Substitutions in a minibinder against a DNA binding HTH domain-containing protein

The target is a DNA binding HTH domain-containing protein from the Terrabacteria group.

Target sequence: MTTMQITDGMLTWLGPAAGEMTPEQIEMFAEQWQRVDERYPDPDEQPERHAALSAVVQYLLGETSAEDANRALIDARLREREAYVVAETIAVMMVRHGYPKAGAARAVGIDRMSLLKALGER

Starting binder: MSLEELIEKVVELAKQGKKNPKEFEKLVQELVKRASKEAKARKRDKIFNAVLDRLDRKGTRRFWRQFDKAWEKYIEEEAKKRRKKRKQ

Modelled complex:
Amino acid sequence: MTTMQITDGMLTWLGPAAGEMTPEQIEMFAEQWQRVDERYPDPDEQPERHAALSAVVQYLLGETSAEDANRALIDARLREREAYVVAETIAVMMVRHGYPKAGAARAVGIDRMSLLKALGER
Amino acid sequence: MSLEELIEKVVELAKQGKKNPKEFEKLVQELVKRASKEAKARKRDKIFNAVLDRLDRKGTRRFWRQFDKAWEKYIEEEAKKRRKKRKQ
Repeated sequence: MTTMQITDGMLTWLGPAAGEMTPEQIEMFAEQWQRVDERYPDPDEQPERHAALSAVVQYLLGETSAEDANRALIDARLREREAYVVAETIAVMMVRHGYPKAGAARAVGIDRMSLLKALGER
Repeated sequence: MSLEELIEKVVELAKQGKKNPKEFEKLVQELVKRASKEAKARKRDKIFNAVLDRLDRKGTRRFWRQFDKAWEKYIEEEAKKRRKKRKQ
């Protein structure tokens, strides 16, 4: 069996959680650290790396579950859909009040073709 | 200062752009140190999410860039402490 190298950075990242983990759990975390680095290599992907490593620790220590993760994912997708509808509606109202269509779409962050469809023009 | 006050100040400075770069650096470093003492990853995430949930995209990018620097510094400081203890 090849033992994963546990770095100072990994132990510092874990902090007090390391004291609640077995050696096998710490080794699993180190394996996931490497997978996560390979999966999200871009410097701009730090949020993804952090979320992934936090989820590993939460899973290993019983802080979360598959059911909790599924519920969170479904809730996030629903909230995104609702937020999009709000943004689209605000852009429609801006246009109705005289704002240029391209400017209204840009202001709320939707594409112009989506706004045209909402206005019944496409 | 309390954790809640620290979170509020980090949010405020992340929204201000480059106005107070040294203060932002210091407060994010303190936030990382305080959050790193949490044994529960869920609680640590709540600390960071309390900042992130109140930021727009630019503020979020600014926070994560500073967070990376703060994390690197924190790791180096902890490694330094380990070296000192071995010599004593």

All structures and effects on binding described here come from computer prediction, not from laboratory measurement.

With R44H in the starting binder, is binding to the target tightened or loosened? Greatly loosened, by the look of the prediction. In helix 3, R44 lies against the target's W13 and hydrogen bonds to its backbone. The mutant cannot be placed reliably on the target, perhaps because histidine lacks the reach for that bond. The starting binder remains the incumbent, the best design so far.

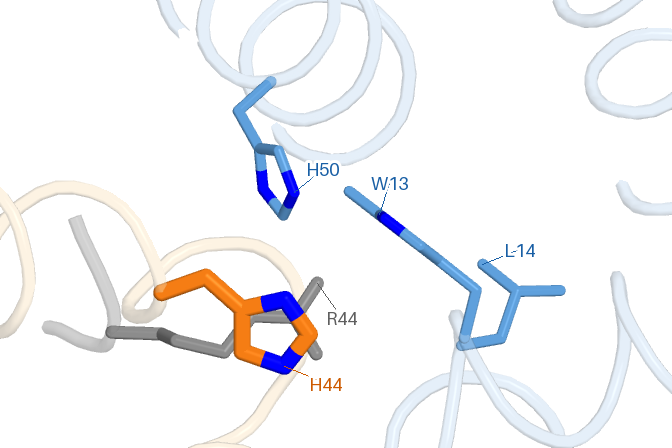
R44H beside target W13, L14 and H50, with the old side chain gray, the new one orange and target residues blue. Here and below, any dashes link polar atoms that lie close in one sampled model; the text counts only contacts that most of the models share.

Does the D68F mutant bind the target more tightly than the incumbent? Yes, it is predicted to. D68, in helix 4, hydrogen bonds to the target's Q46. Phenylalanine gives up that bond but spreads across target Q46, P47 and H50, a patch that seems to suit an aromatic ring. The binder's F67 and W71 also meet H50, while its W64 leaves Q46 and H50. D68F is carried forward.

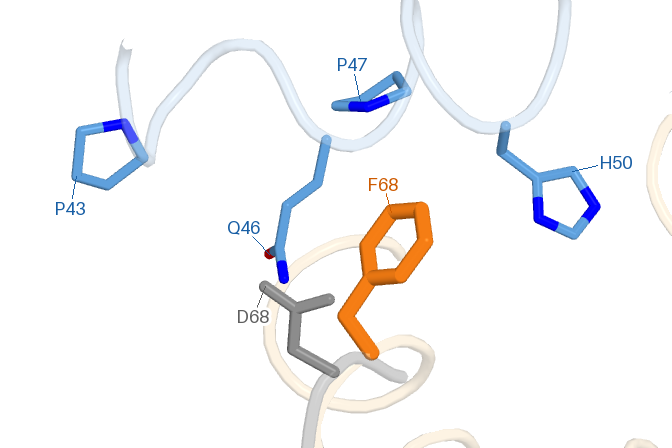
D68F with target P43, Q46, P47 and H50.

Does binding get worse or better with F48M and F67I together? Much worse, the model suggests. In the incumbent, F48 in helix 3 only grazes the target's H50, while F67 in helix 4 rests against it. With both rings replaced, no dependable complex emerges, and the blame cannot be divided between the substitutions.

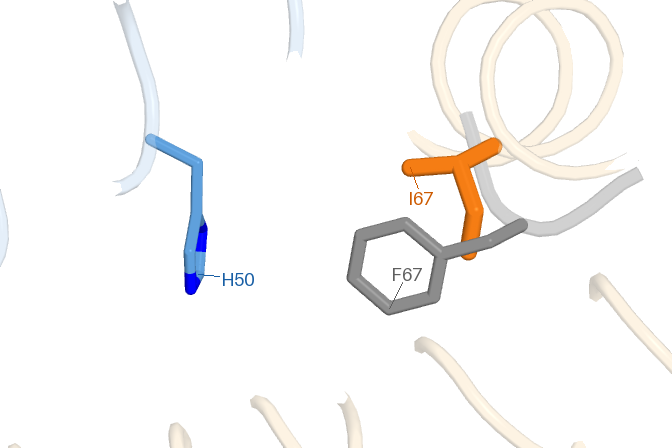
F67I with target H50.

True or false: the mutant carrying D45H and E72G binds less tightly than the incumbent. True, predicted binding is far weaker. D45 in helix 3 hydrogen bonds to target S54 and Q58, and E72 in helix 4 to target Q46. The mutant has no clear bound arrangement, and losing either carboxylate could be responsible.

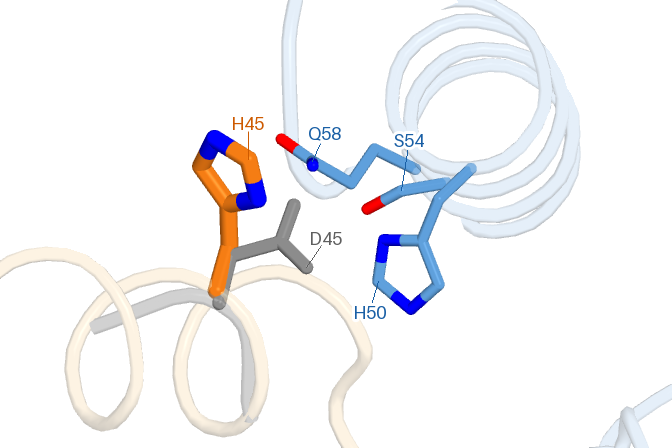
D45H with target H50, S54 and Q58.

With F68I, is binding tightened or loosened? Sharply loosened, according to the model. The ring that covers target Q46, P47 and H50 gives way to a shorter, branched side chain, and the binder's placement becomes uncertain. Being hydrophobic is apparently not enough here, and a broad, flat face may be what counts.

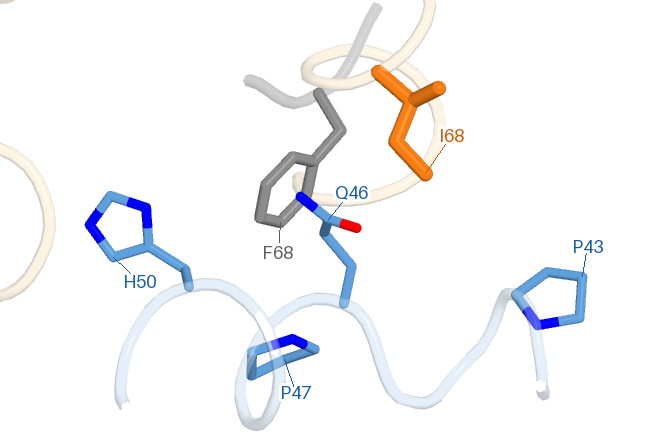
F68I with target P43, Q46, P47 and H50.

Does the K40L mutant bind more tightly than the incumbent? No, computed binding is essentially unchanged. K40, in the loop before helix 3, forms a salt bridge with target E20 and touches target E63. Leucine keeps only the E63 contact, so the bridge seems to add little, as is common for charge pairs exposed to water. The incumbent keeps K40.

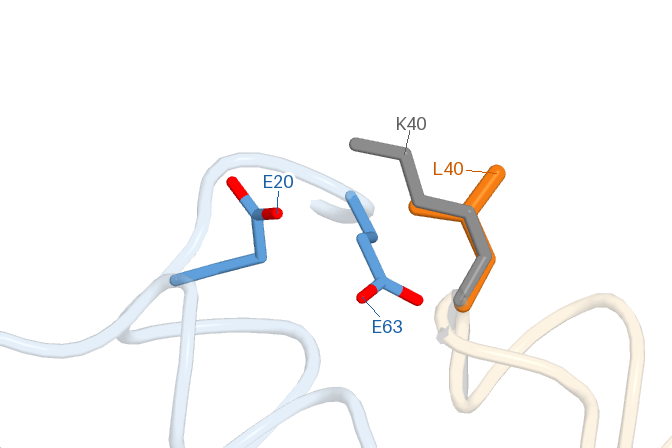
K40L with target E20 and E63.

Is binding worse or better with F68N? Worse, going by the prediction. Asparagine still touches the target's Q46 and adds a hydrogen bond to the backbone of its P43, but no longer covers P47 or H50. The binder's F67 and W71 also lose H50. The new bond apparently cannot repay the lost packing, so F68 stays.

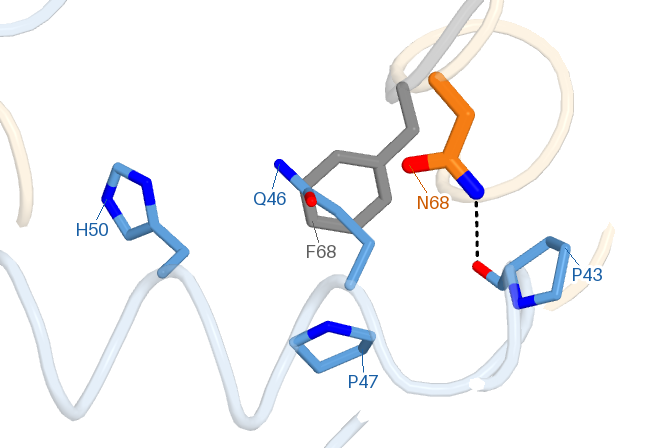
F68N with target P43, Q46, P47 and H50.

True or false: the I75L mutant binds less tightly than the incumbent. True, it is expected to bind less tightly. I75 in helix 4 fits against target G9, T12 and W13, whereas leucine reaches only T12 and W13. Isoleucine branches closer to the backbone, which may help it fill the space beside the target's glycine.

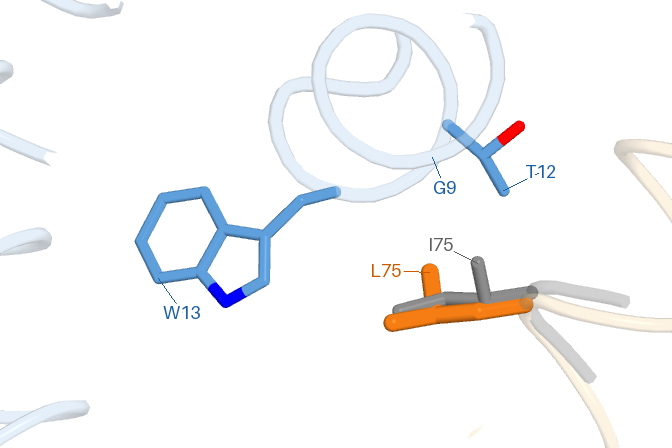
I75L with target G9, T12 and W13.

With F67Y, is binding tightened or loosened? Seemingly neither, in the model. F67 leans on target H50, while tyrosine finds no lasting partner. Elsewhere, the binder's A41 gains contact with target Q58, and its E72 settles against target Q46. Either these compensate or the H50 contact is worth little. F67 is retained.

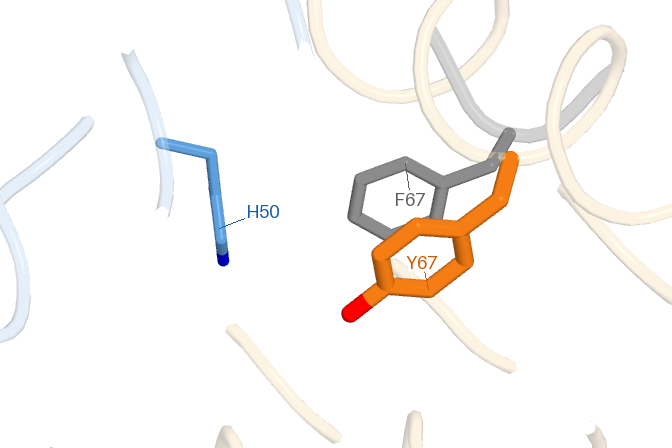
F67Y with target H50.

Does the A41S mutant hold the target more tightly than the incumbent? No, predicted binding is much weaker. A41 in helix 3 sets its methyl group against target V57 and makes a backbone hydrogen bond to target E63. Serine yields no trustworthy complex, possibly because a hydroxyl is costly to bury beside valine.

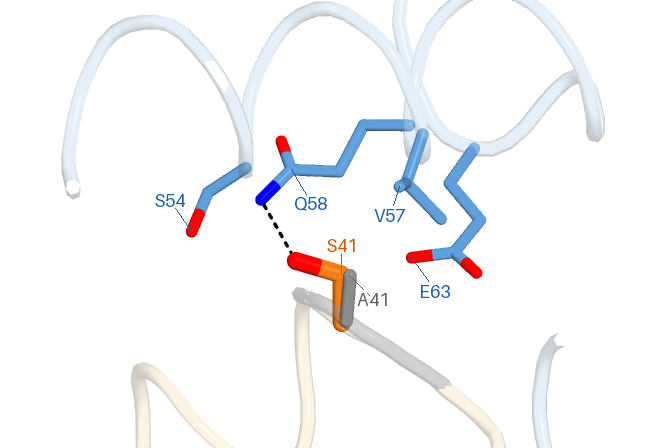
A41S with target S54, V57, Q58 and E63.

Can you tell whether binding gets worse or better with A41K and R44K? Far worse, the computation indicates. The incumbent uses these positions to touch target V57 and bond to the backbone of target W13, and the mutant cannot be positioned with any certainty. K41 would bring charge to a nonpolar spot, and K44 lacks arginine's spread of hydrogen bond donors. Either could explain the loss.

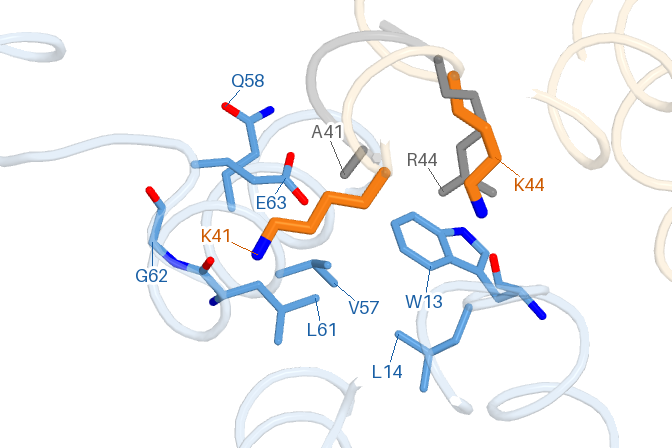
A41K and R44K laid onto the incumbent's pose, with target W13, L14, V57, Q58, L61, G62 and E63.

True or false: the Y74L mutant binds less tightly than the incumbent. False, it is modelled as binding more tightly. Tyrosine and leucine at this helix 4 position both rest on target T12, and the binder's R82 actually loses its contacts with target L11 and T12. The contacts do not explain the gain. Y74L joins D68F in the incumbent.

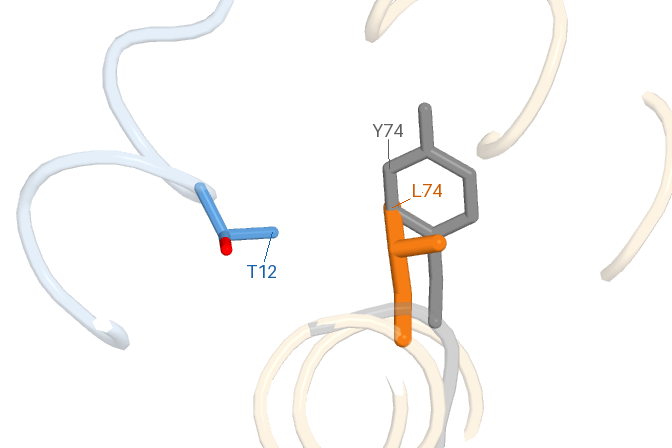
Y74L with target T12.

With E72K, is binding tightened or loosened? Loosened a great deal, as predicted. E72 hydrogen bonds to target Q46, and after the charge reversal no convincing bound structure appears. Lysine cannot accept a hydrogen bond as glutamate does, and it may also disturb a binder helix already rich in positive charge.

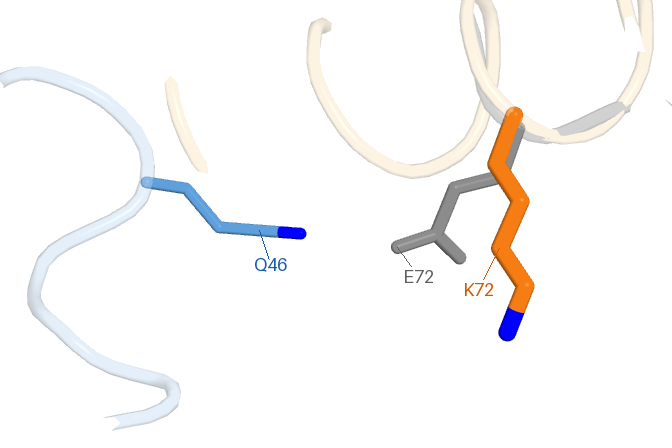
E72K laid onto the incumbent's pose, with target Q46.

Does the D45N mutant bind more tightly than the incumbent? No, its computed binding is far weaker. Aspartate bonds to both S54 and Q58 of the target, but asparagine holds only S54. Target H50 also exchanges the binder's W71 for its F48. Since size hardly changes, the site probably depends on the carboxylate, with its charge and paired acceptor oxygens.

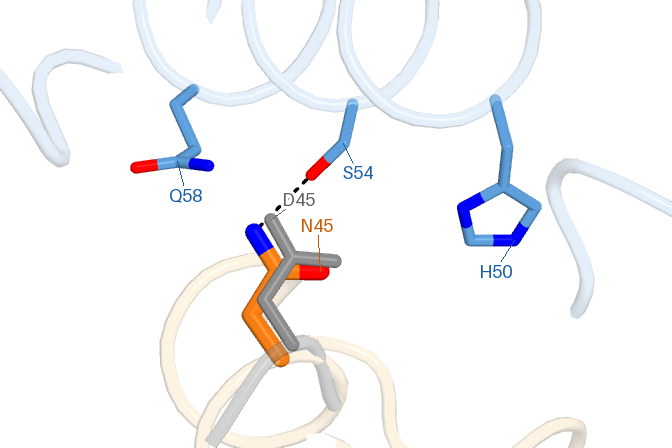
D45N with target H50, S54 and Q58.

Does binding get worse or better with S36N and W71V? Most likely much worse, by the prediction. S36 in helix 2 merely brushes target G15 and P16, whereas W71 in helix 4 lies against target W13 and H50. The mutant has no well-defined position on the target. Losing the large indole ring is the likelier cause, but neither substitution is tested alone.

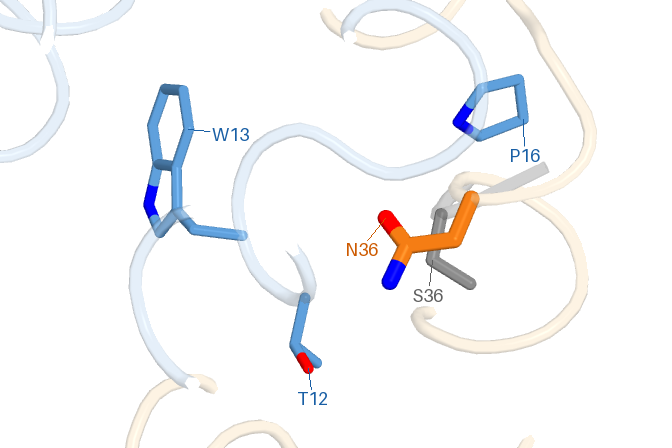
S36N with target T12, W13 and P16.

True or false: with D45H alone, the binder holds less tightly than the incumbent. True, and the predicted loss is large. No reliable complex remains, presumably because the bulkier, mostly neutral histidine cannot reproduce aspartate's bonds to target S54 and Q58. D45H could thus account for the earlier result with E72G, whose own effect stays unknown.

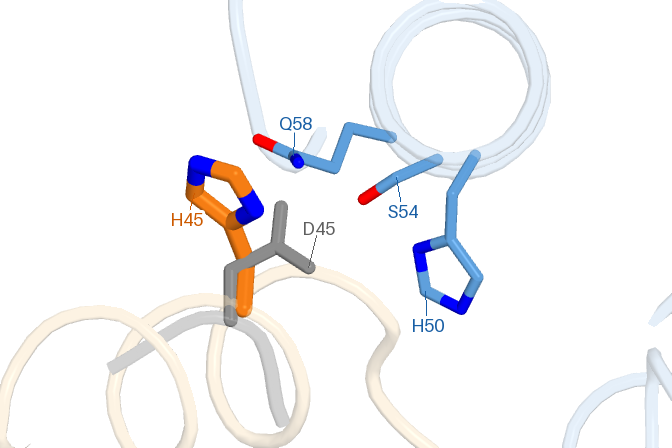
D45H with target H50, S54 and Q58.

With A39R and A41F, is binding tightened or loosened? Tightened, by the look of the model. In the loop, R39 keeps alanine's contact with target P16 and takes over the salt bridge to target E20 from the binder's K40. F41 keeps the contact with target V57 and the backbone bond to E63, and extends to the target's W13, L14, A17, S54 and Q58. The ring plausibly fills a largely nonpolar hollow, though neither substitution can be credited alone. Both are carried forward.

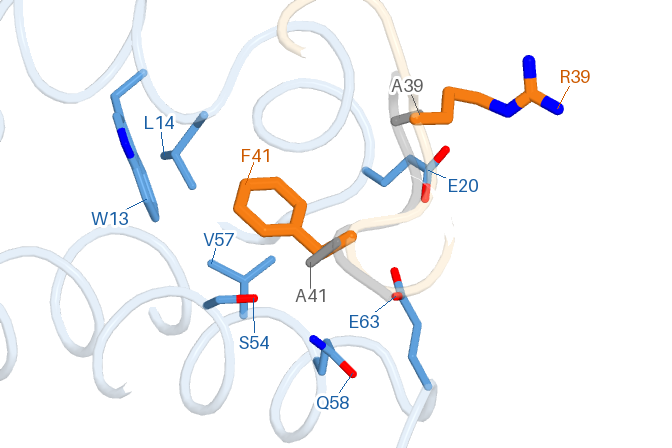
A41F and A39R with target W13, L14, E20, S54, V57, Q58 and E63.

The best design overall carries A39R, A41F, D68F and Y74L, and is predicted to bind far better than the starting binder.

Its sequence: MSLEELIEKVVELAKQGKKNPKEFEKLVQELVKRASKERKFRKRDKIFNAVLDRLDRKGTRRFWRQFFKAWEKLIEEEAKKRRKKRKQ

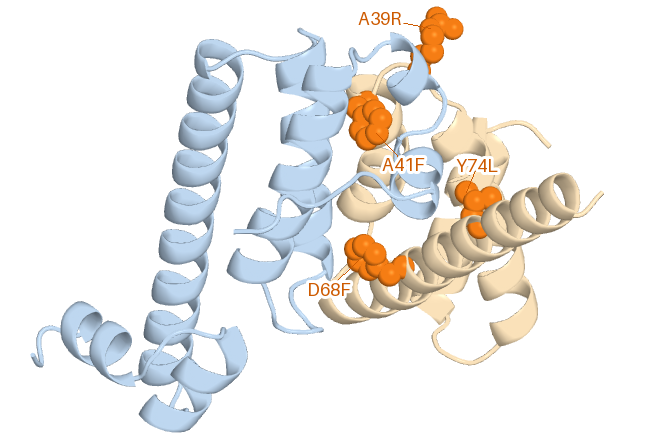
The whole final complex, with the target pale blue, the binder pale orange and side chains that differ from the start as orange spheres.

The predictions favor a binder that grips this target with helices 3 and 4. In helix 3, they favor aspartate at 45 for target S54 and Q58, arginine at 44 for the backbone of target W13, and a nonpolar residue at 41 beside target V57, at best phenylalanine accompanied by R39 in the loop. In helix 4, they favor phenylalanine at 68 across target Q46, P47 and H50, glutamate at 72, leucine at 74, isoleucine at 75 and probably tryptophan at 71 against target W13.

The binder tolerates leucine at 40 and tyrosine at 67. The predictions argue against serine at 41, histidine at 44, histidine or asparagine at 45, isoleucine or small polar residues at 68, lysine at 72 and leucine at 75.